# Shaping a minibinder against QueH

A lone tryptophan sits at one side of this site on epoxyqueuosine reductase QueH, from a Lentisphaerota bacterium. The site also takes in an arginine-rich helix and a second helix that runs out into a proline-containing loop.

The target sequence: MHRASRRLLLHVCCGPCATASLERLKALGEVTLFFSNANLYPPAEYARRLDAVRRLAAHCDCALVEDTCDHDAWRAWIAGLEDEPERGERCRRCFAYSLRRAAQYAAENGFSGLTTTLTISPHKRSADILAIGQSLSPEFLDIDFKTADGFRRSLELSREYGLYRQDYCGCEFSLADRDRRHAARKA

The starting minibinder, 64 residues long: MPRHWSAKDRRRFQRILDLGAFVAGPDSPKYREFRDAAYRVAERMSDPDEALREVARLLLRALN

Folding the sequences together gives this model.
């Protein structure tokens, strides 16, 4: 009887989120990072987040796969949910977009496990993310990266590696929500 | 649902159906085709884990 190293795909939403998540996931197998975030807006923010993930991948000597970004396809995917509140149905639909692309890539390329950095965020519901991932893939790992103080660990590692840290979830609706909150505080 | 499926297996199945309905629309032909196929898999395959793997693959195909 022998054990083979598991090939694991880690969907990455941003550089900082992937630091602590990657640290934990490497204990389970060989990790490939998968950057797939068509929700990101504007294009300059997409580029900044991708650059941070490229730097992390180089620093950790990890393979990185960069998915195509079709923001118009993402807009069509969430059509009808534009006026939903943050963390509501639009955000659930958004998770499904990225996670289905990750699940498809993992299935096509023979990965034995899949998970996502999305669960590390204190602003995202891990239960929703895990339920969606597990519905899309039998190989989706039941790991909540918030556990073991994961968000705080991500801040430490991001500072150590000098990574760009975003200040909104990523889509234009979350950007507008941030801007409204900033404006309300000044009023 | 087959009698030998655990409550956990039934919840997993329902979550897969719920995601399909959420994304594709519960009344869409795409969802209905997926749902019907999922029930056929659940009835045909004796091992719940293998059946749920196939149902997840059906969902992924329907959403892509």
């Amino acid at each position: 009887m022998h054990r083979a190293s598991r090939r694991l795909l880690l969907h990455v939403c941003c550089g900082p989120c992937a630091t602590a998540s990657l640290e934990r996931l490497k204990a389970l197998g060989e990790v490939t990072l998968f950057f797939s975030n068509a929700n990101l807006y504007p294009p300059a923010e997409y580029a900044r987040r991708l650059d941070a993930v490229r730097r992390l991948a180089a620093h950790c000597d990890c393979a990185l796969v960069e998915d195509t970004c079709d923001h118009d396809a993402w807009r069509a995917w969430i059509a009808g949910l534009e006026d939903e509140p943050e963390r509501g149905e639009r955000c659930r639909r958004c998770f499904a977009y990225s996670l289905r692309r990750a699940a498809q890539y993992a299935a096509e390329n023979g990965f034995s496990g899949l998970t996502t950095t999305l669960t590390i965020s204190p602003h995202k519901r891990s239960a929703d993310i895990l339920a969606i991932g597990q519905s899309l893939s039998p190989e989706f790992l039941d790991i909540d990266f918030k556990t073991a103080d994961g968000f705080r660990r991500s801040l430490e590692l991001s500072r150590e590696y000098g990574l760009y840290r975003q200040d909104y979830c990523g889509c234009e609706f979350s950007l507008a929500d941030r801007d409204r909150r900033h404006a309300a505080r000044k009023a | 649902m087959p009698r030998h499926w655990s409550a956990k297996d039934r919840r997993r199945f329902q979550r897969i159906l719920d995601l399909g309905a959420f994304v594709a629309g519960p009344d869409s032909p795409k969802y209905r085709e997926f749902r019907d196929a999922a029930y056929r898999v659940a009835e045909r395959m004796s091992d719940p884990d293998e059946a749920l793997r196939e149902v997840a693959r059906l969902l992924l195909r329907a959403l892509n």

All structures and binding outcomes here are computed predictions, and none comes from an assay. At each step, a script makes several changes to the parent, the best design so far. Changed residues always belong to the binder, and the residues they touch belong to the target.

## Where helices 1 and 3 meet the target

Step 1 changes Arg53 to Asn, Leu59 to Ser, Leu63 to Gln and Asn64 to Glu. In helix 3, Arg53 forms a salt bridge with target Glu139, Leu59 rests on Ser135 and Leu136, and Leu63 grazes Trp77, Arg100 and Leu136. The terminal Asn64 hydrogen-bonds to Arg100 and Gln104. With these changes, the binder's predicted hold loosens sharply. No reliable pose emerges, though losing both a charge pair and nonpolar packing is a plausible cause.

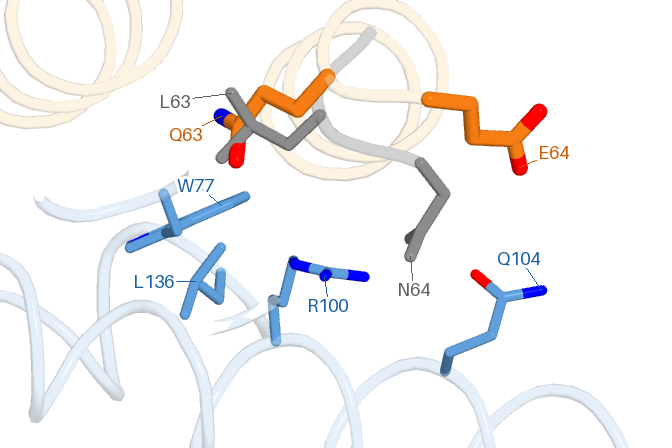
Asn64 to Glu and Leu63 to Gln, laid onto the parent's pose, with old side chains gray, new ones orange and target Trp77, Arg100, Gln104 and Leu136 blue. In every panel, a dashed line is a polar contact in that particular model; the text counts only contacts that most of the models share.

Step 2 changes Arg15 to Leu, Leu19 to Val, Ala56 to Ile and Leu59 to Ser. Both original leucines lie against target Ser135 and Leu136, while Arg15 and Ala56 only brush that region. The computed outcome, compared with the parent, is a large loss. The binder's placement becomes uncertain, perhaps because shorter side chains at 19 and 59 leave Leu136 poorly covered.

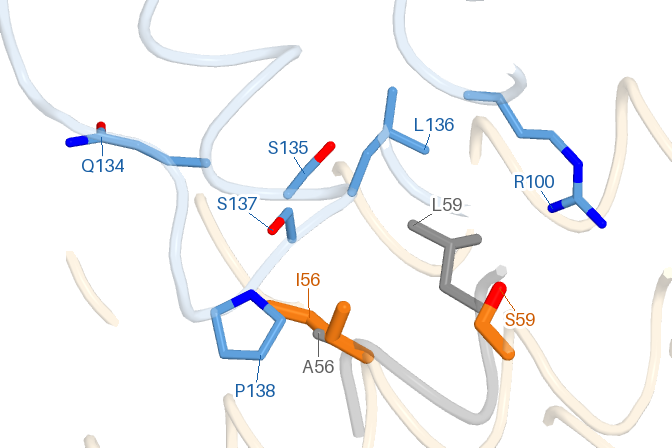
Ala56 to Ile and Leu59 to Ser, with target Arg100 and Gln134 through Pro138.

Step 3 changes Arg15 to His, Arg53 to Phe, Ala56 to Phe and Leu60 to Tyr. Arg53 meets target Pro138 and Glu139, and Leu60 sits against Arg100 and Ala103. Once these changes are introduced, the design is predicted to bind far more weakly. There is no dependable pose to inspect, but the new rings may crowd helix 3's binding face.

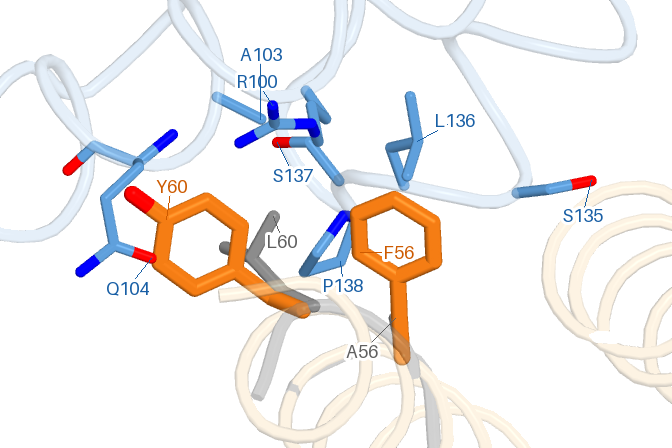
Leu60 to Tyr and Ala56 to Phe, overlaid on the parent's pose near target Arg100, Ala103, Leu136 and Pro138.

## Along the target's arginine-rich helix

Step 4 changes Arg3 to Glu, Arg15 to Gln and Phe22 to Leu. Arg3 has no lasting partner, while Phe22, in helix 1, lies across target Glu89, Arg92 and Arg93. Carrying these changes, the binder is expected to bind worse than the parent. Gln15 makes only glancing contact, and Leu22 keeps Glu89 and a backbone hydrogen bond to Arg93 but loses the arginine packing. A flat ring probably covers those long side chains better.

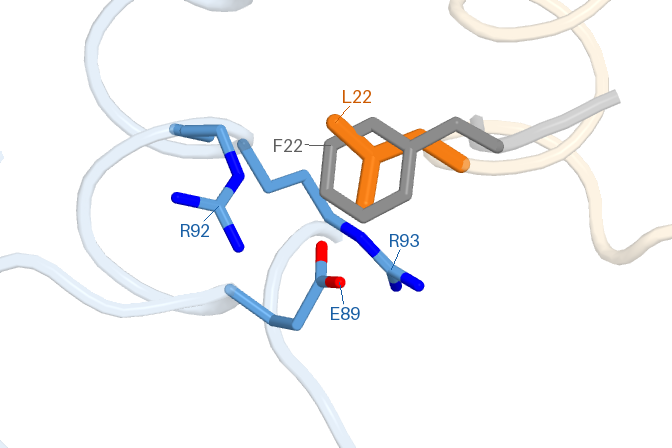
Phe22 to Leu beside target Glu89, Arg92 and Arg93.

Step 5 changes Arg15 to His, Phe22 to Met, Val23 to Ile and Leu59 to Phe. Val23 touches target Trp77, next to the patch Phe22 covers. There is reason to expect much weaker binding. The side chains at 22, 23 and 59 stay nonpolar, so shape may matter, but without a settled pose the cause is unclear.

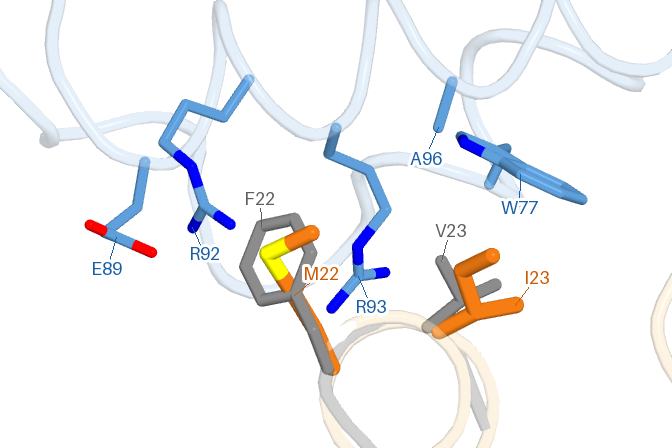
Phe22 to Met and Val23 to Ile, overlaid on the parent's pose near target Trp77, Glu89, Arg92 and Arg93.

Step 6 changes Ile16 to Leu, Leu60 to Asn and Asn64 to Thr. Ile16 leans on target Ser135, and the other two meet Arg100 and its neighbors. Modelled affinity falls far below the parent's. The variant finds no clear placement, possibly because polar Asn60 is a poor partner for the methyl group of target Ala103.

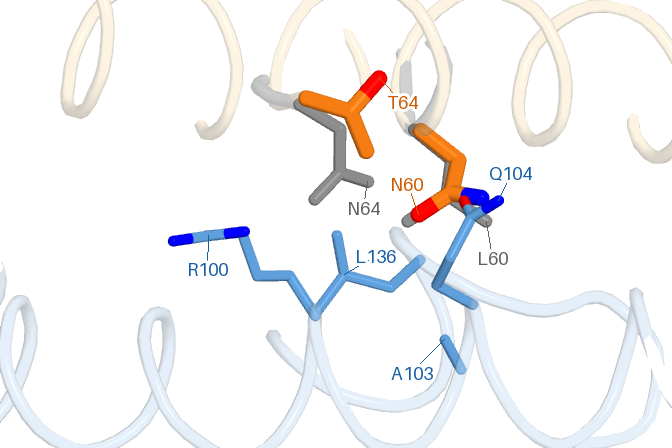
Leu60 to Asn and Asn64 to Thr, overlaid on the parent's pose near target Arg100, Ala103 and Gln104.

## The Glu89 patch and the Pro138 loop

Step 7 changes Arg10 to Lys, Phe22 to Leu and Ala56 to Gln. Arg10 has no stable contact, Phe22 covers the target's Glu89 patch, and Ala56 skims Ser135, Leu136 and Pro138. With these changes, the modelled hold loosens. Gln56 reaches Pro138 and hydrogen-bonds to the Gln134 backbone, and binder Leu63 gains a backbone hydrogen bond to Arg100. Leu22 retains only Glu89, a loss that seems to outweigh those additions.

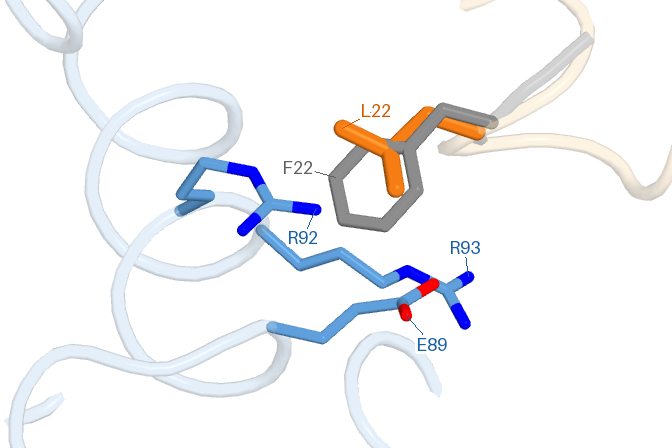
Phe22 to Leu, with target Glu89, Arg92 and Arg93.

Step 8 changes Phe22 to Met, Arg53 to Glu, Ala56 to Val and Leu60 to Ile. The original residues span the site, from target Glu89 through Ala103 to Glu139. Against the parent, the predicted outcome is a heavy loss. No trustworthy pose results, but Glu53 would bring a like charge toward Glu139, which may contribute.

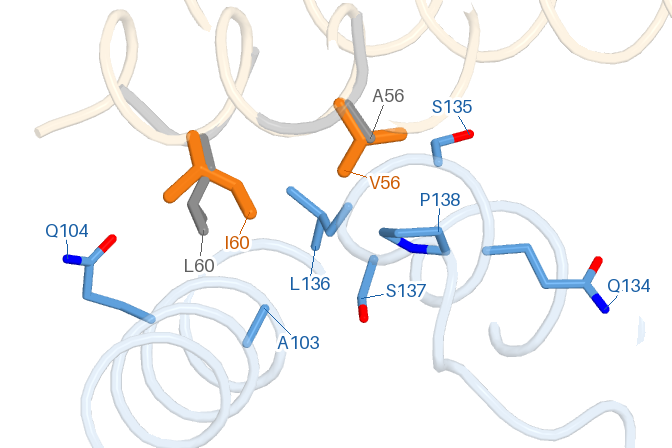
Leu60 to Ile and Ala56 to Val, overlaid on the parent's pose near target Ala103, Gln104 and Gln134 through Pro138.

Step 9 changes Arg3 to Glu, His4 to Tyr, Phe22 to Leu and Ala56 to Asn. The first two are loop residues without steady partners, while the others face target Glu89 and Pro138, respectively. Once these changes are in, the design becomes a much weaker binder in the prediction. Asn56 touches Pro138 and hydrogen-bonds to the Ser135 backbone, and Leu22 keeps all of Phe22's contacts except the packing against Arg93. The contacts do not explain so large a drop.

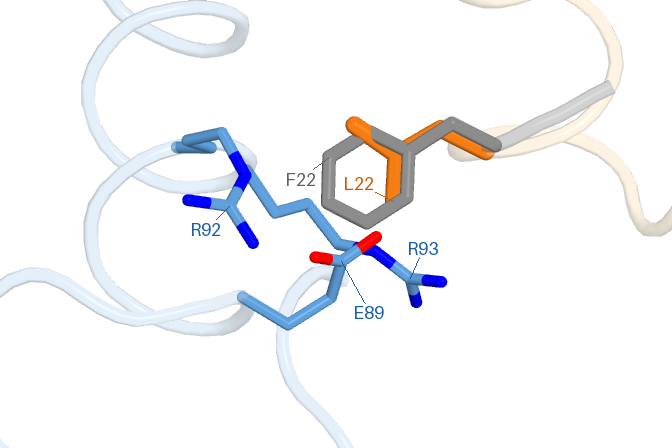
Phe22 to Leu alongside target Glu89, Arg92 and Arg93.

Step 10 changes Phe22 to Asn, Arg53 to Lys and Leu59 to Asp, at the contacts with target Arg92 and Arg93, Glu139 and Leu136. Carrying them, the binder is predicted to bind far worse than the parent. Its pose is unresolved, but small polar groups at 22 and 59 probably cannot replace nonpolar packing.

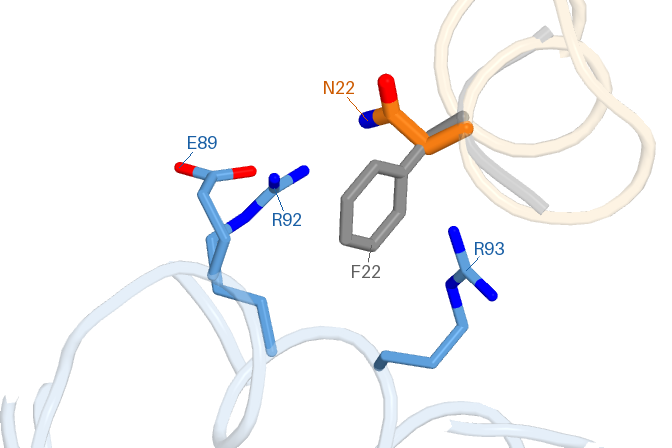
Phe22 to Asn, overlaid on the parent's pose beside target Glu89, Arg92 and Arg93.

Step 11 changes Arg15 to Val, Phe22 to Glu and Leu59 to Asn. Arg15 grazes target Ala131, Gln134 and Ser135, Phe22 covers the Glu89 patch, and Leu59 meets Ser135 and Leu136. There is reason to expect binding to weaken greatly. Val15 settles on Ala131, Asn59 hydrogen-bonds to the Ser135 backbone, and binder Arg57 reaches Pro138. However, Glu22 sits close to Glu89, and that repulsion likely compounds the lost packing at 22 and 59.

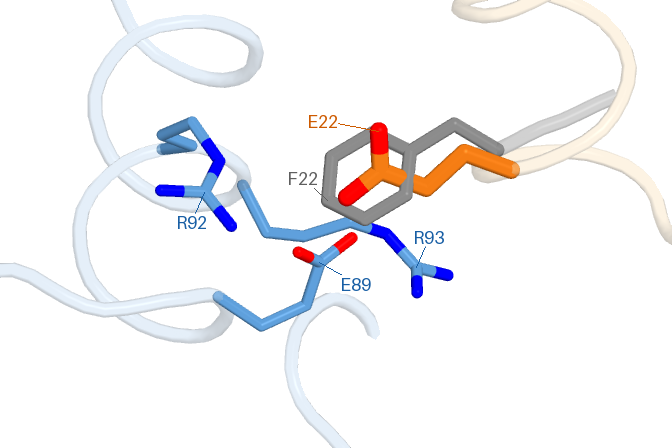
Phe22 to Glu next to target Glu89, Arg92 and Arg93.

## From Trp77 to Ser135

Step 12 changes Ala7 to Pro, Val23 to Leu, Ala56 to Tyr and Leu63 to Ile. The parent is still the starting design, where Ala7 has no steady partner, Val23 touches target Trp77, and Ala56 and Leu63 make only light contact. Predicted affinity rises, and this variant becomes the parent.

Tyr56 lies along target Ser135 through Pro138 and hydrogen-bonds to the Gln134 backbone. Leu23 keeps Trp77 and adds Ala96 and a backbone hydrogen bond to Arg93, Ile63 presses against Arg100, and Pro7 stays unengaged. In exchange, binder Ile16, Leu19 and Leu60 lose Ser135, Ile132 and Arg100, respectively. Filling underused space probably helps, although no single change can take the credit.

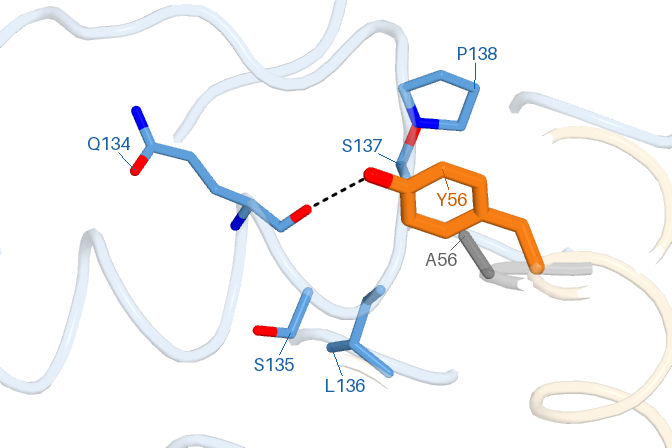
Ala56 to Tyr, with target Gln134 through Pro138.

Step 13 changes Arg12 to Lys, Phe13 to Leu and Gly20 to Ala, all in helix 1. Only Arg12 reaches the target, grazing Pro138. With these changes, the predicted hold tightens, and they are carried forward.

None of the new residues has a lasting target contact. Elsewhere, binder Arg15 and Ile63 gain backbone hydrogen bonds to Ser135 and Arg100, respectively, and Ile16 regains Ser135. Binder Phe22 loses its hydrogen bond to Arg93, and Leu23 leaves Ala96. The benefit may be indirect, since alanine favors a helix more than glycine does, but the contacts do not settle it.

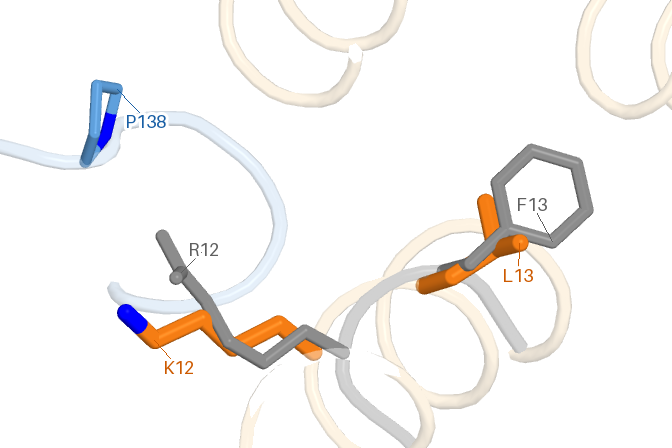
Arg12 to Lys and Phe13 to Leu, with target Pro138.

Step 14 changes Arg15 to Phe, Arg53 to Glu, Tyr56 to His and Ile63 to Arg. In the parent, these engage target Ser135, Glu139, the Pro138 loop and Arg100, respectively. The computed outcome is a large loss. The pose is uncertain, but like charges facing Glu139 and Arg100 are plausible causes.

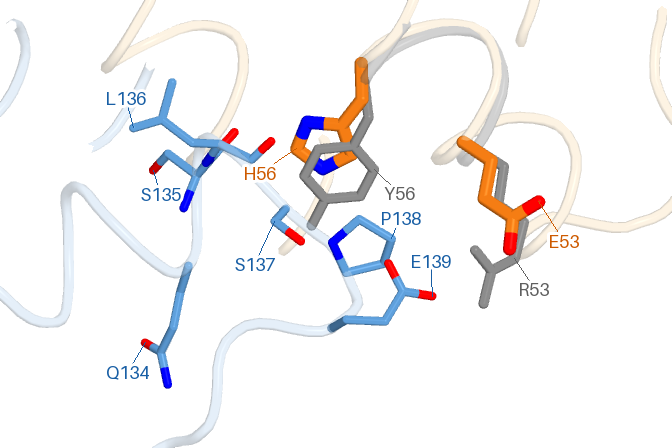
Tyr56 to His and Arg53 to Glu, overlaid on the parent's pose near target Gln134 through Glu139.

Step 15 changes Lys30 to Ala, Glu43 to Arg and Leu59 to Asn. The first two sit in helix 2 without stable target contacts, while Leu59 rests on Leu136. Once these changes are introduced, the design is predicted to be a weaker binder. Asn59 makes a backbone hydrogen bond to Arg100, and binder Leu23 and Leu60 pick up Ala96 and Gln104. The lost packing against Leu136 probably costs more than these add.

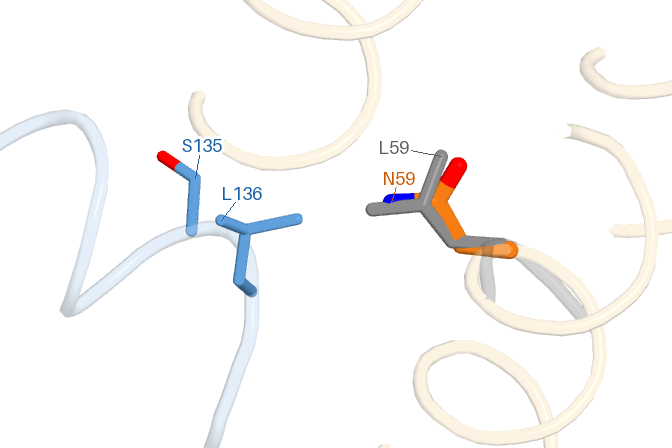
Leu59 to Asn beside target Ser135 and Leu136.

## The whole interface

The best design comes from step 13 and is predicted to bind far better than the start, with a confidently modelled interface. It carries Ala7 to Pro, Arg12 to Lys, Phe13 to Leu, Gly20 to Ala, Val23 to Leu, Ala56 to Tyr and Leu63 to Ile.

Its sequence: MPRHWSPKDRRKLQRILDLAAFLAGPDSPKYREFRDAAYRVAERMSDPDEALREVYRLLLRAIN

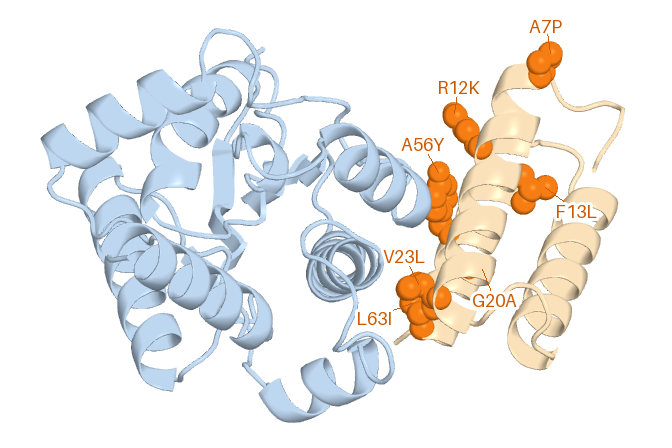
The final complex, with the target pale blue, the binder pale orange and side chains that differ from the start as orange spheres.

Because changes always came in groups, the preference at each position is an inference. On binder helix 1, the predictions favor Phe22 across target Glu89, Arg92 and Arg93, Leu23 against Trp77, and nonpolar Ile16 and Leu19 by Ser135. On helix 3, they favor Arg53 opposite target Glu139, Tyr56 along the Pro138 loop, and aliphatic side chains at 59, 60 and 63 against Leu136, Ala103 and Arg100. Tyr56 offers both a broad ring and a hydrogen bond, whereas Phe, His and the smaller replacements there appear only in losing variants.

The predictions argue against giving up the ring at 22, making 59 or 60 polar, or placing like charges opposite target Glu89, Arg100 or Glu139. They favor adding hydrogen bonds while keeping the packing at 22 and 59 intact.